Interviewer: The starting design is a 91-residue minibinder against a RelE/ParE family toxin from a type II toxin-antitoxin system of Coriobacteriaceae, possibly just one domain of it.

Target: MARAPGAATHGAVSMWRWEIIEDAARDLGDIWDYVYSYSGDEGYADTPLDSLEKLFDTICRNPYAHAVYQFPRGYTPLHEYRSANYGRYKAFYRTDKEREVVLIYRVRHIVSDFTRAAL

Starting binder: MKRKSARELIEEAERFYRRMRRFLLRFAGRMSEDTFERFAKRMARRFLRPLGPDDDLVEDVVEYILRTALKQFRLYRSFEEYREERRRKRR

The two are predicted to dock like this:
Amino acid sequence: MARAPGAATHGAVSMWRWEIIEDAARDLGDIWDYVYSYSGDEGYADTPLDSLEKLFDTICRNPYAHAVYQFPRGYTPLHEYRSANYGRYKAFYRTDKEREVVLIYRVRHIVSDFTRAAL
Amino acid sequence: MKRKSARELIEEAERFYRRMRRFLLRFAGRMSEDTFERFAKRMARRFLRPLGPDDDLVEDVVEYILRTALKQFRLYRSFEEYREERRRKRR
Repeated sequence: MARAPGAATHGAVSMWRWEIIEDAARDLGDIWDYVYSYSGDEGYADTPLDSLEKLFDTICRNPYAHAVYQFPRGYTPLHEYRSANYGRYKAFYRTDKEREVVLIYRVRHIVSDFTRAAL
Repeated sequence: MKRKSARELIEEAERFYRRMRRFLLRFAGRMSEDTFERFAKRMARRFLRPLGPDDDLVEDVVEYILRTALKQFRLYRSFEEYREERRRKRR
């Protein structure tokens, strides 16, 4: 038996849940397609999506714990965006407090390129 | 770009459909129908337009796959609604 804590009476886990919008759905599809293109294995291509679901679940447990994404000077975003890293991925999201929903806007594979991004 | 025979186009469409179905199993409860429709349309076109023997056949296949995927999306969402209703009744 892997994990079997007794039923808790303090309620379900976080009330927040996550949804993906079109841009994020495209990003996830692109990730799947990329991994499939070199592996030829659908199960292997599912693996990064497994990791991303864990990231989204983690965001939902504390939606405001992650940094507000900083836009360049001279750009005024209409809304506040947050980002969170997990493994090799970064998710960009907004919160919808009225619905208690995390809206996943983009998902990018983090590429370490210290020659271009001397940050 | 290498053109495929009609048989090869059907084989690629079946592969695309399996990929779409796997995506649905993971995310149908996590997106609106509008989001899914736009995503599925774009993905089907991306995969199939370069491959077909002629544009009309490719568009017919794309249209058929999209309509099938929308039916599957709605089925998966109704199943999730049913499961939620069952959980409430078991309380």

How does it sit?

Designer: Its first two helices and their connecting loop lie against helices and strands of the target. Phenylalanines cover a hydrophobic patch, while arginines reach surrounding acidic residues. Every structure and outcome here is computed rather than measured. Mutations are always in the binder, and each variant is compared with the template, the best design so far.

Interviewer: What do R15E, R38Y and M43F do together?

Designer: Binder Arg15 has no stable contact, Arg38 forms a salt bridge with target Glu22, and Met43 grazes target Asp33. The variant comes out far behind in the prediction. The binder shifts, bringing Tyr38 against target Arg26 and Phe43 against target Trp32. The new aromatics may favor a poorer placement.

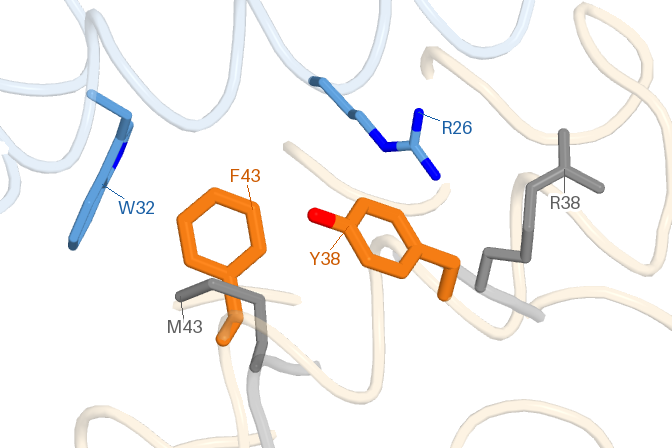
R38Y and M43F near target Arg26 and Trp32, with the old binder overlaid on the new pose, old side chains gray, new ones orange and target residues blue. In every panel, a dashed line is a polar contact in that particular model; the discussion ignores those that don't recur across predictions.

Interviewer: And R38N alone?

Designer: It replaces that same bridge to target Glu22, and computed binding holds steady. Asn38 hydrogen-bonds to the glutamate, so a neutral partner apparently suffices.

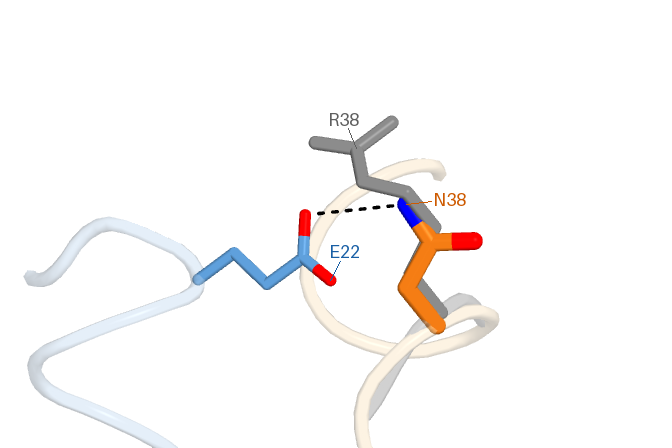
R38N beside target Glu22.

Interviewer: How about F23W, F27I and R30E?

Designer: Binder Phe23 touches target Ala25, and Phe27 nestles among target Trp18, Ile20, Leu28, Leu49 and Glu53. Binder Arg30 lies against target Trp18 and hydrogen-bonds to its backbone and that of Ile20. This variant badly underperforms in silico, with no reliable placement. Reshaping the hydrophobic center while reversing a nearby charge may be too much.

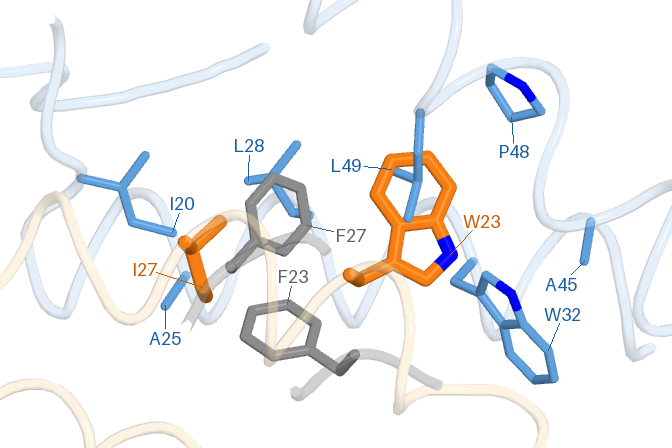
F23W and F27I overlaid on the earlier pose, near target Ile20, Ala25, Leu28, Trp32 and Leu49.

Interviewer: What about R18K, M31D and R38G?

Designer: Binder Arg18 pairs with target Glu42, Met31 rests on target Ile20, and Arg38 bridges to target Glu22. Computed binding goes down. The pose differs, and none of the replacements keeps a contact. Aspartate is a poor neighbor for isoleucine, though its share of the loss is unknown.

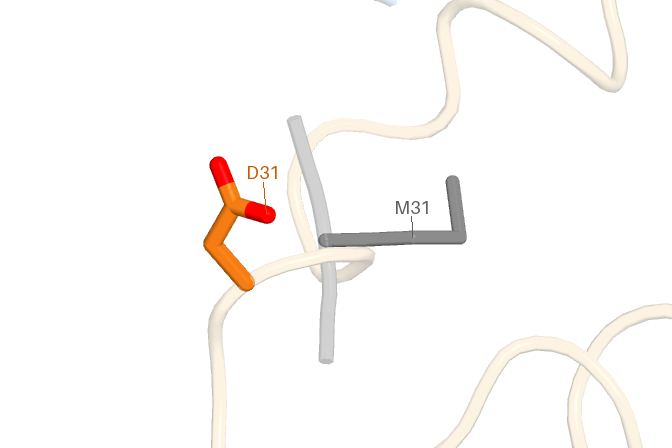
M31D, with the old binder overlaid on the new pose and no target residue close enough to draw.

Interviewer: And R22N, R38H and F47A?

Designer: Binder Arg22 bridges to target Glu42 and Asp46, Arg38 to target Glu22, and Phe47 has no lasting contact. The variant ties by the score. Asn22 only brushes target Glu42, while His38 stays against target Glu22, suggesting those bridges are dispensable.

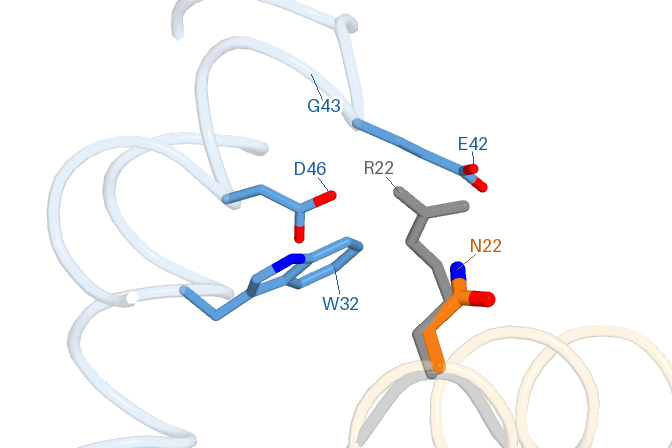
R22N near target Trp32, Glu42 and Asp46.

Interviewer: What happens with F23N and R42H?

Designer: Binder Phe23 contacts target Ala25. Binder Arg42 pairs with target Glu22 but also lies against the like-charged target Arg26. The prediction comes out level. Asn23 hydrogen-bonds to target Trp32 and His42 to target Arg26, perhaps compensating for what is lost.

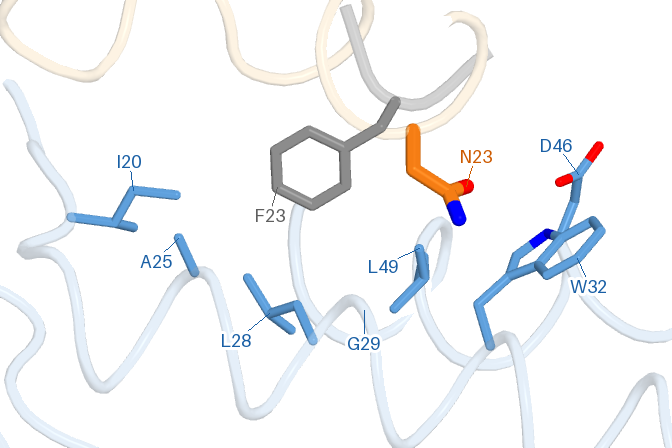
F23N among target Ile20, Ala25, Leu28, Trp32 and Leu49.

Interviewer: What does R22G do?

Designer: It removes the side chain bridging to target Glu42 and Asp46. Computed binding hardly moves, although Gly22 holds no contact. Those bridges probably gain little over the same charges interacting with water.

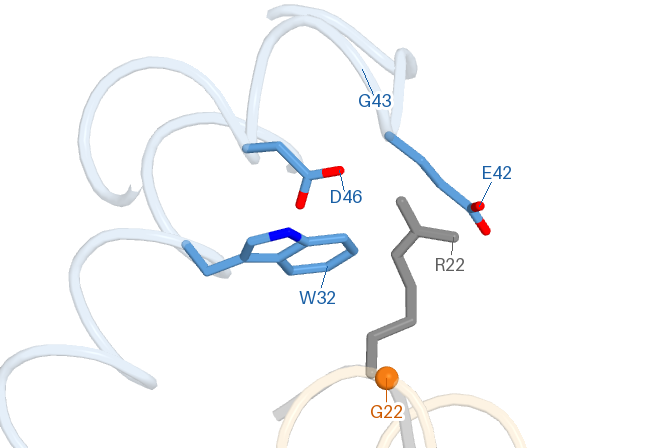
R22G near target Trp32, Glu42 and Asp46.

Interviewer: And R22F, R30S and R42K?

Designer: Binder Arg22 meets target Glu42 and Asp46, Arg30 holds the target strand at Trp18 and Ile20, and Arg42 meets target Glu22 and Arg26. The variant is far inferior by the score, and its position is uncertain. Positions 22 and 42 have tolerated other changes, making Arg30 a suspect, without proof.

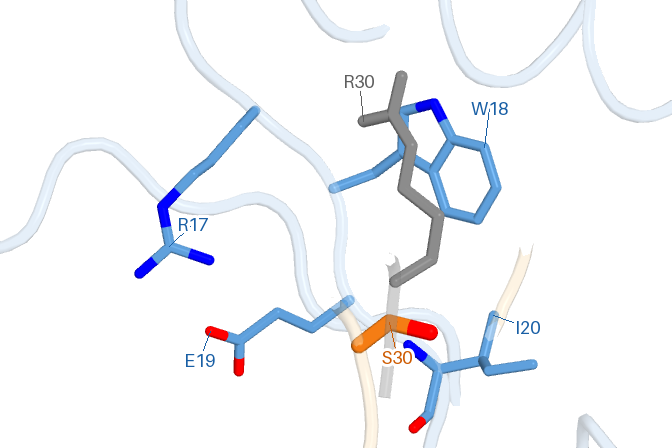
R30S beside target Arg17, Trp18, Glu19 and Ile20.

Interviewer: How do F39R and R46P fare?

Designer: Binder Phe39 covers target Ala25 and Arg26, while binder Arg46 pairs with target Asp30. The variant underperforms in silico. Arg39 keeps the same neighbors but brings positive charge beside target Arg26, and Pro46 makes no contact. Repulsion, or proline straining the helix, could be responsible.

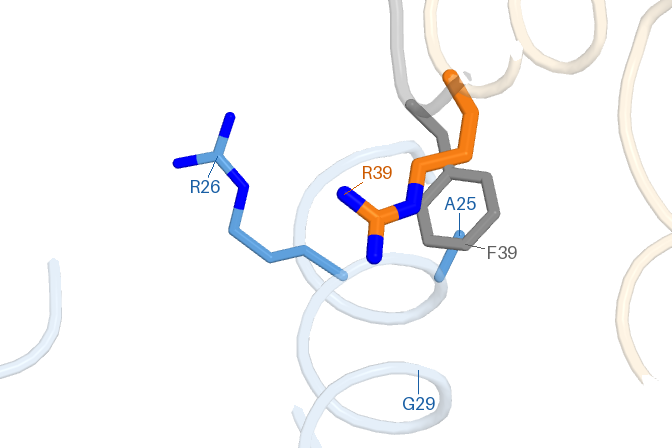
F39R near target Ala25, Arg26 and Gly29.

Interviewer: What about R38Q?

Designer: Again the bridge to target Glu22 is replaced. This variant comes out behind in the prediction. Gln38 only skims the glutamate, and the binder shifts. Charge loss cannot be the whole explanation, since asparagine is tolerated, so side-chain fit may matter.

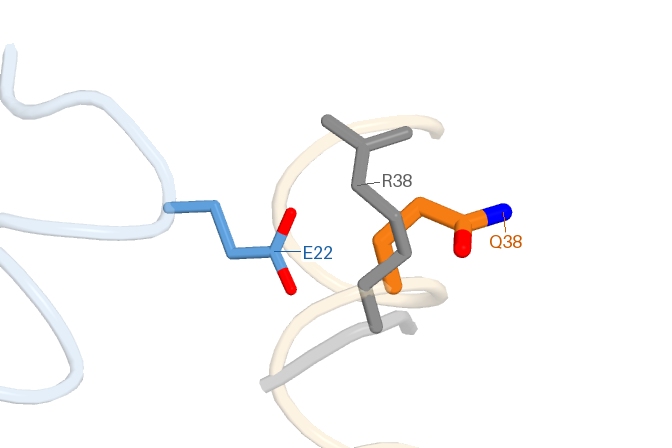
R38Q beside target Glu22.

Interviewer: And R19N with R26Y?

Designer: Binder Arg19 lies on target Trp32 and pairs with target Asp33. Binder Arg26 bridges to target Asp50 and Glu53 and hydrogen-bonds to the target's Leu49 backbone. Computed binding drops sharply, and no dependable pose emerges. Those acidic groups likely need positive partners, though the mutations cannot be separated.

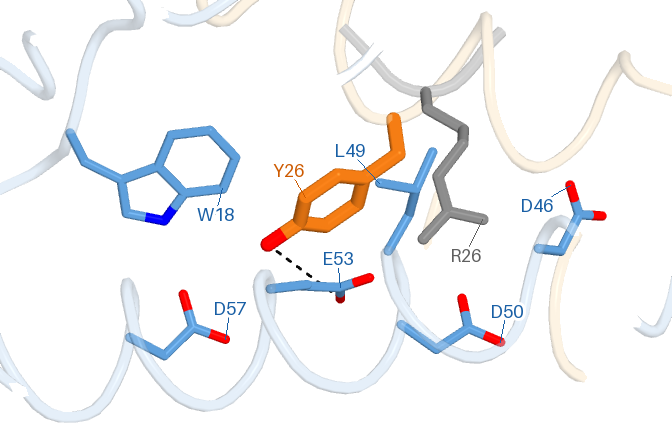
R26Y near target Asp46, Leu49, Asp50 and Glu53.

Interviewer: What does R30L do alone?

Designer: Binder Arg30 rests on target Trp18 and bonds to the target backbone there and at Ile20. The variant is inferior by the score. Leu30 preserves the Trp18 packing and the backbone-to-backbone bond with Ile20, but loses the hydrogen bond to Trp18. That suggests arginine's polar end matters.

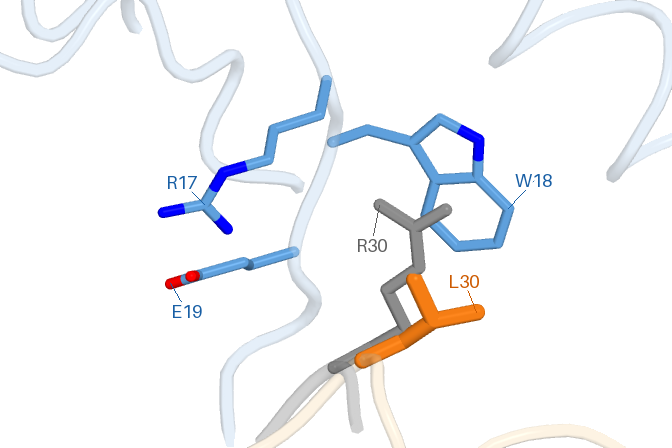
R30L beside target Arg17, Trp18 and Glu19.

Interviewer: How about R46D?

Designer: Binder Arg46 forms a salt bridge with target Asp30. Reversing its charge outperforms the template in silico. The binder's new Asp46 pairs with target Arg26, while binder Arg22 loses its bridge to the target's own Asp46. An acid plausibly suits target Arg26, which otherwise faces binder Arg42. This becomes the template.

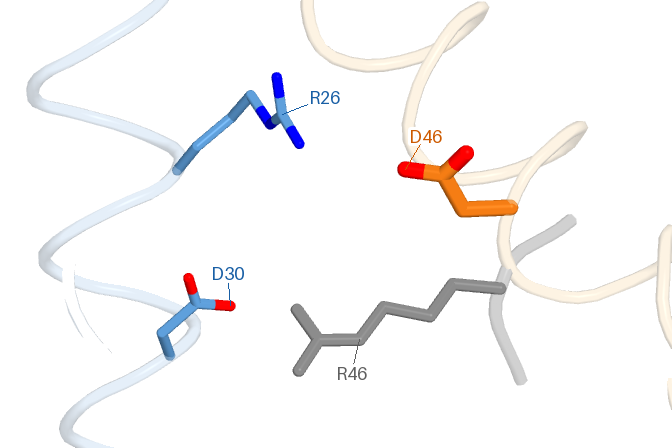
R46D near target Arg26 and Asp30.

Interviewer: What follows from R26Q and T35Q?

Designer: Binder Arg26 bridges to target Asp50 and Glu53, and Thr35 touches target Ile21 and Glu22. The variant falls far behind in the prediction, without a trustworthy placement. As with tyrosine, position 26 loses its charge, a likely cause, although another mutation again accompanies it.

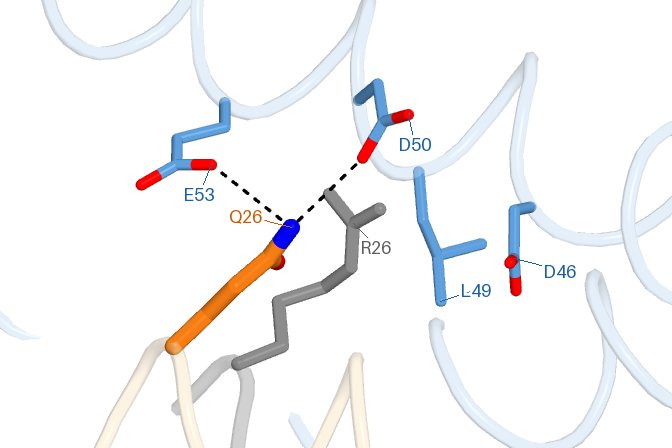
R26Q near target Asp46, Leu49, Asp50 and Glu53.

Interviewer: And R42L?

Designer: In this template, binder Arg42 lies against target Arg26 and near target Arg116, all positive. Computed binding is essentially unchanged. Leu42 still contacts target Arg26 without the repulsion, but binder Arg30 now approaches target Arg17, possibly offsetting that relief.

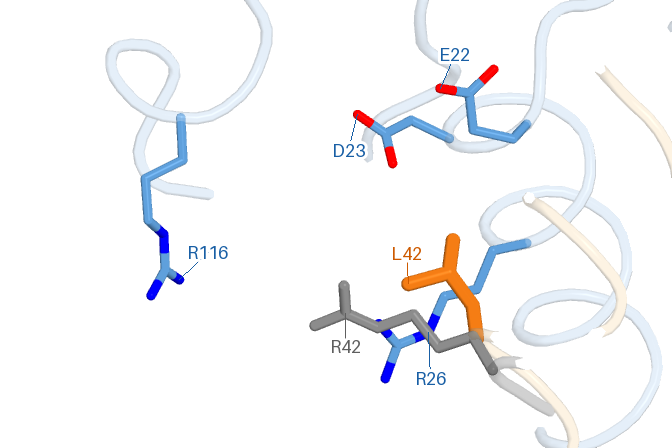
R42L near target Glu22, Asp23, Arg26 and Arg116.

Interviewer: What about T35H and M43E?

Designer: Binder Thr35 sits on target Ile21 and Glu22, while Met43 has no persistent contact. Computed binding goes up. His35 keeps those neighbors and adds a hydrogen bond to the target's Glu22 backbone, and Glu43 lightly touches target Arg26. Binder Arg26 also gains a bond to the target's Asp46 backbone. The added bonds or the complementary charge could explain it. Both mutations join the template.

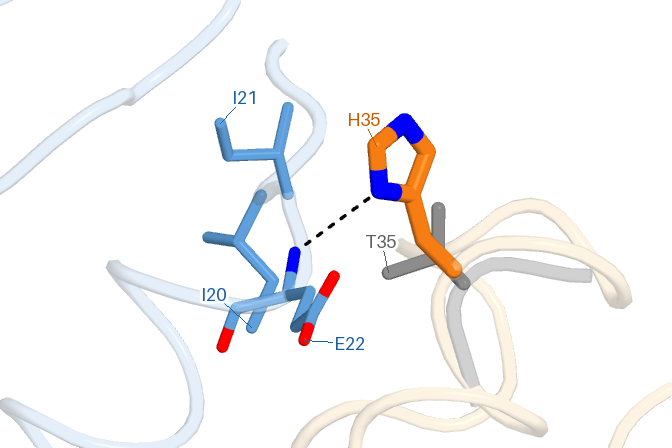
T35H beside target Ile20, Ile21 and Glu22.

Interviewer: And R15Q, M31I and S32T?

Designer: Binder Met31 contacts target Ile20 and Ala25, while Arg15 and Ser32 have no regular partners. The variant is superior by the score. Ile31 stays on target Ile20, which binder Phe23 now also reaches, and Thr32 grazes target Glu19. Branched side chains may steady the loop, but the contacts don't single out a cause. All three are carried forward.

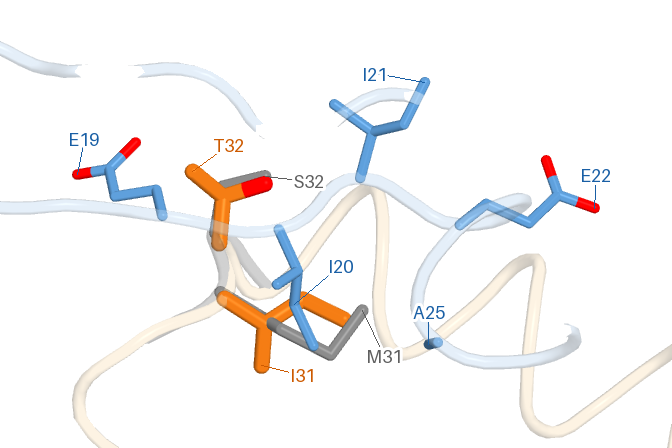
M31I and S32T near target Glu19, Ile20, Glu22 and Ala25.

Interviewer: What do M1G, R67A and F79E do?

Designer: Binder Met1, Arg67 and Phe79 make no sustained contact with the target. The variant performs about equally in silico. The replacements make none either, which probably explains the indifference.

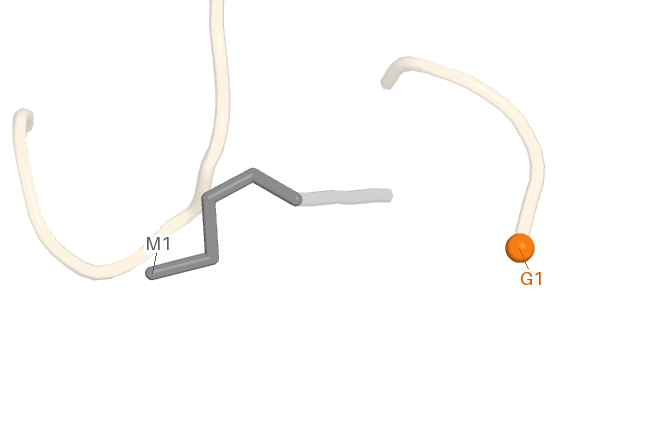
M1G, with the old binder overlaid on the new pose and no target residue near enough to draw.

Interviewer: How about R19M, H35F and D46E?

Designer: Binder Arg19 pairs with target Asp33, His35 bonds to the target's Glu22 backbone, and binder Asp46 pairs with target Arg26. Computed binding goes down steeply. Met19 and Glu46 hold no contacts, while Phe35 touches target Ile21, Glu22 and Ala25 but cannot supply histidine's hydrogen bond. The added nonpolar contact apparently cannot replace the polar links.

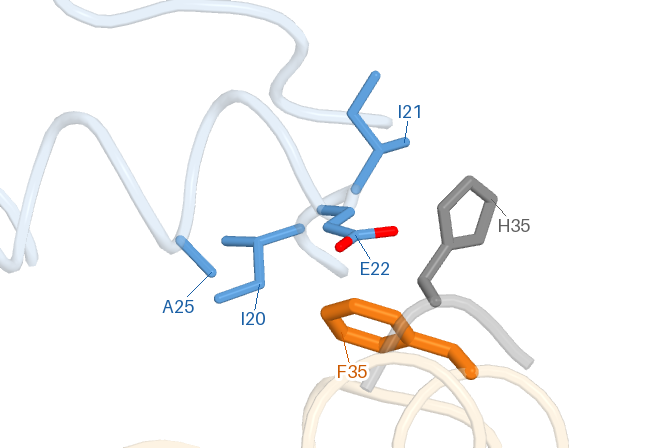
H35F near target Ile20, Ile21, Glu22 and Ala25.

Interviewer: Which design is best overall?

Designer: The one carrying R15Q, M31I, S32T, T35H, M43E and R46D. It comes out far ahead of the start in the prediction, with a confidently modelled interface.

Final binder: MKRKSARELIEEAEQFYRRMRRFLLRFAGRITEDHFERFAKREARDFLRPLGPDDDLVEDVVEYILRTALKQFRLYRSFEEYREERRRKRR

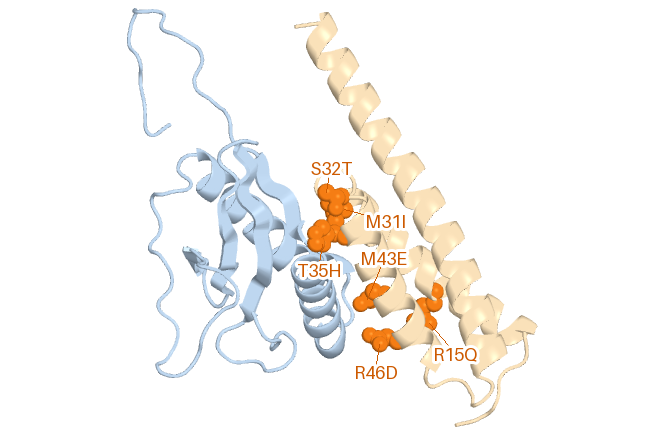
The whole final complex, with the target pale blue, the binder pale orange and side chains differing from the start as orange spheres.

Interviewer: So what does this target want from a binder?

Designer: The predictions favor a hydrophobic center with charges matched to each side. Binder Phe27 and Ile31 cover the patch around target Ile20, and Phe39 lies over target Ala25. Binder Arg26 faces target Asp46, Asp50 and Glu53, and Arg19 faces target Asp33. Along the target's strand and the adjoining helix, hydrogen-bonding side chains such as binder Arg30 and His35 are favored. Target Arg26 suits acidic partners, here binder Glu43 and Asp46. Only positions 30 and 46 among these have support from single mutations.

Binder positions 22 and 42 are more forgiving, and position 38 accepts asparagine but not glutamine. The predictions argue against stripping the arginines from binder positions 26 and 30, putting an acid against target Ile20, adding positive charge beside target Arg26, or trading polar links for hydrophobic bulk.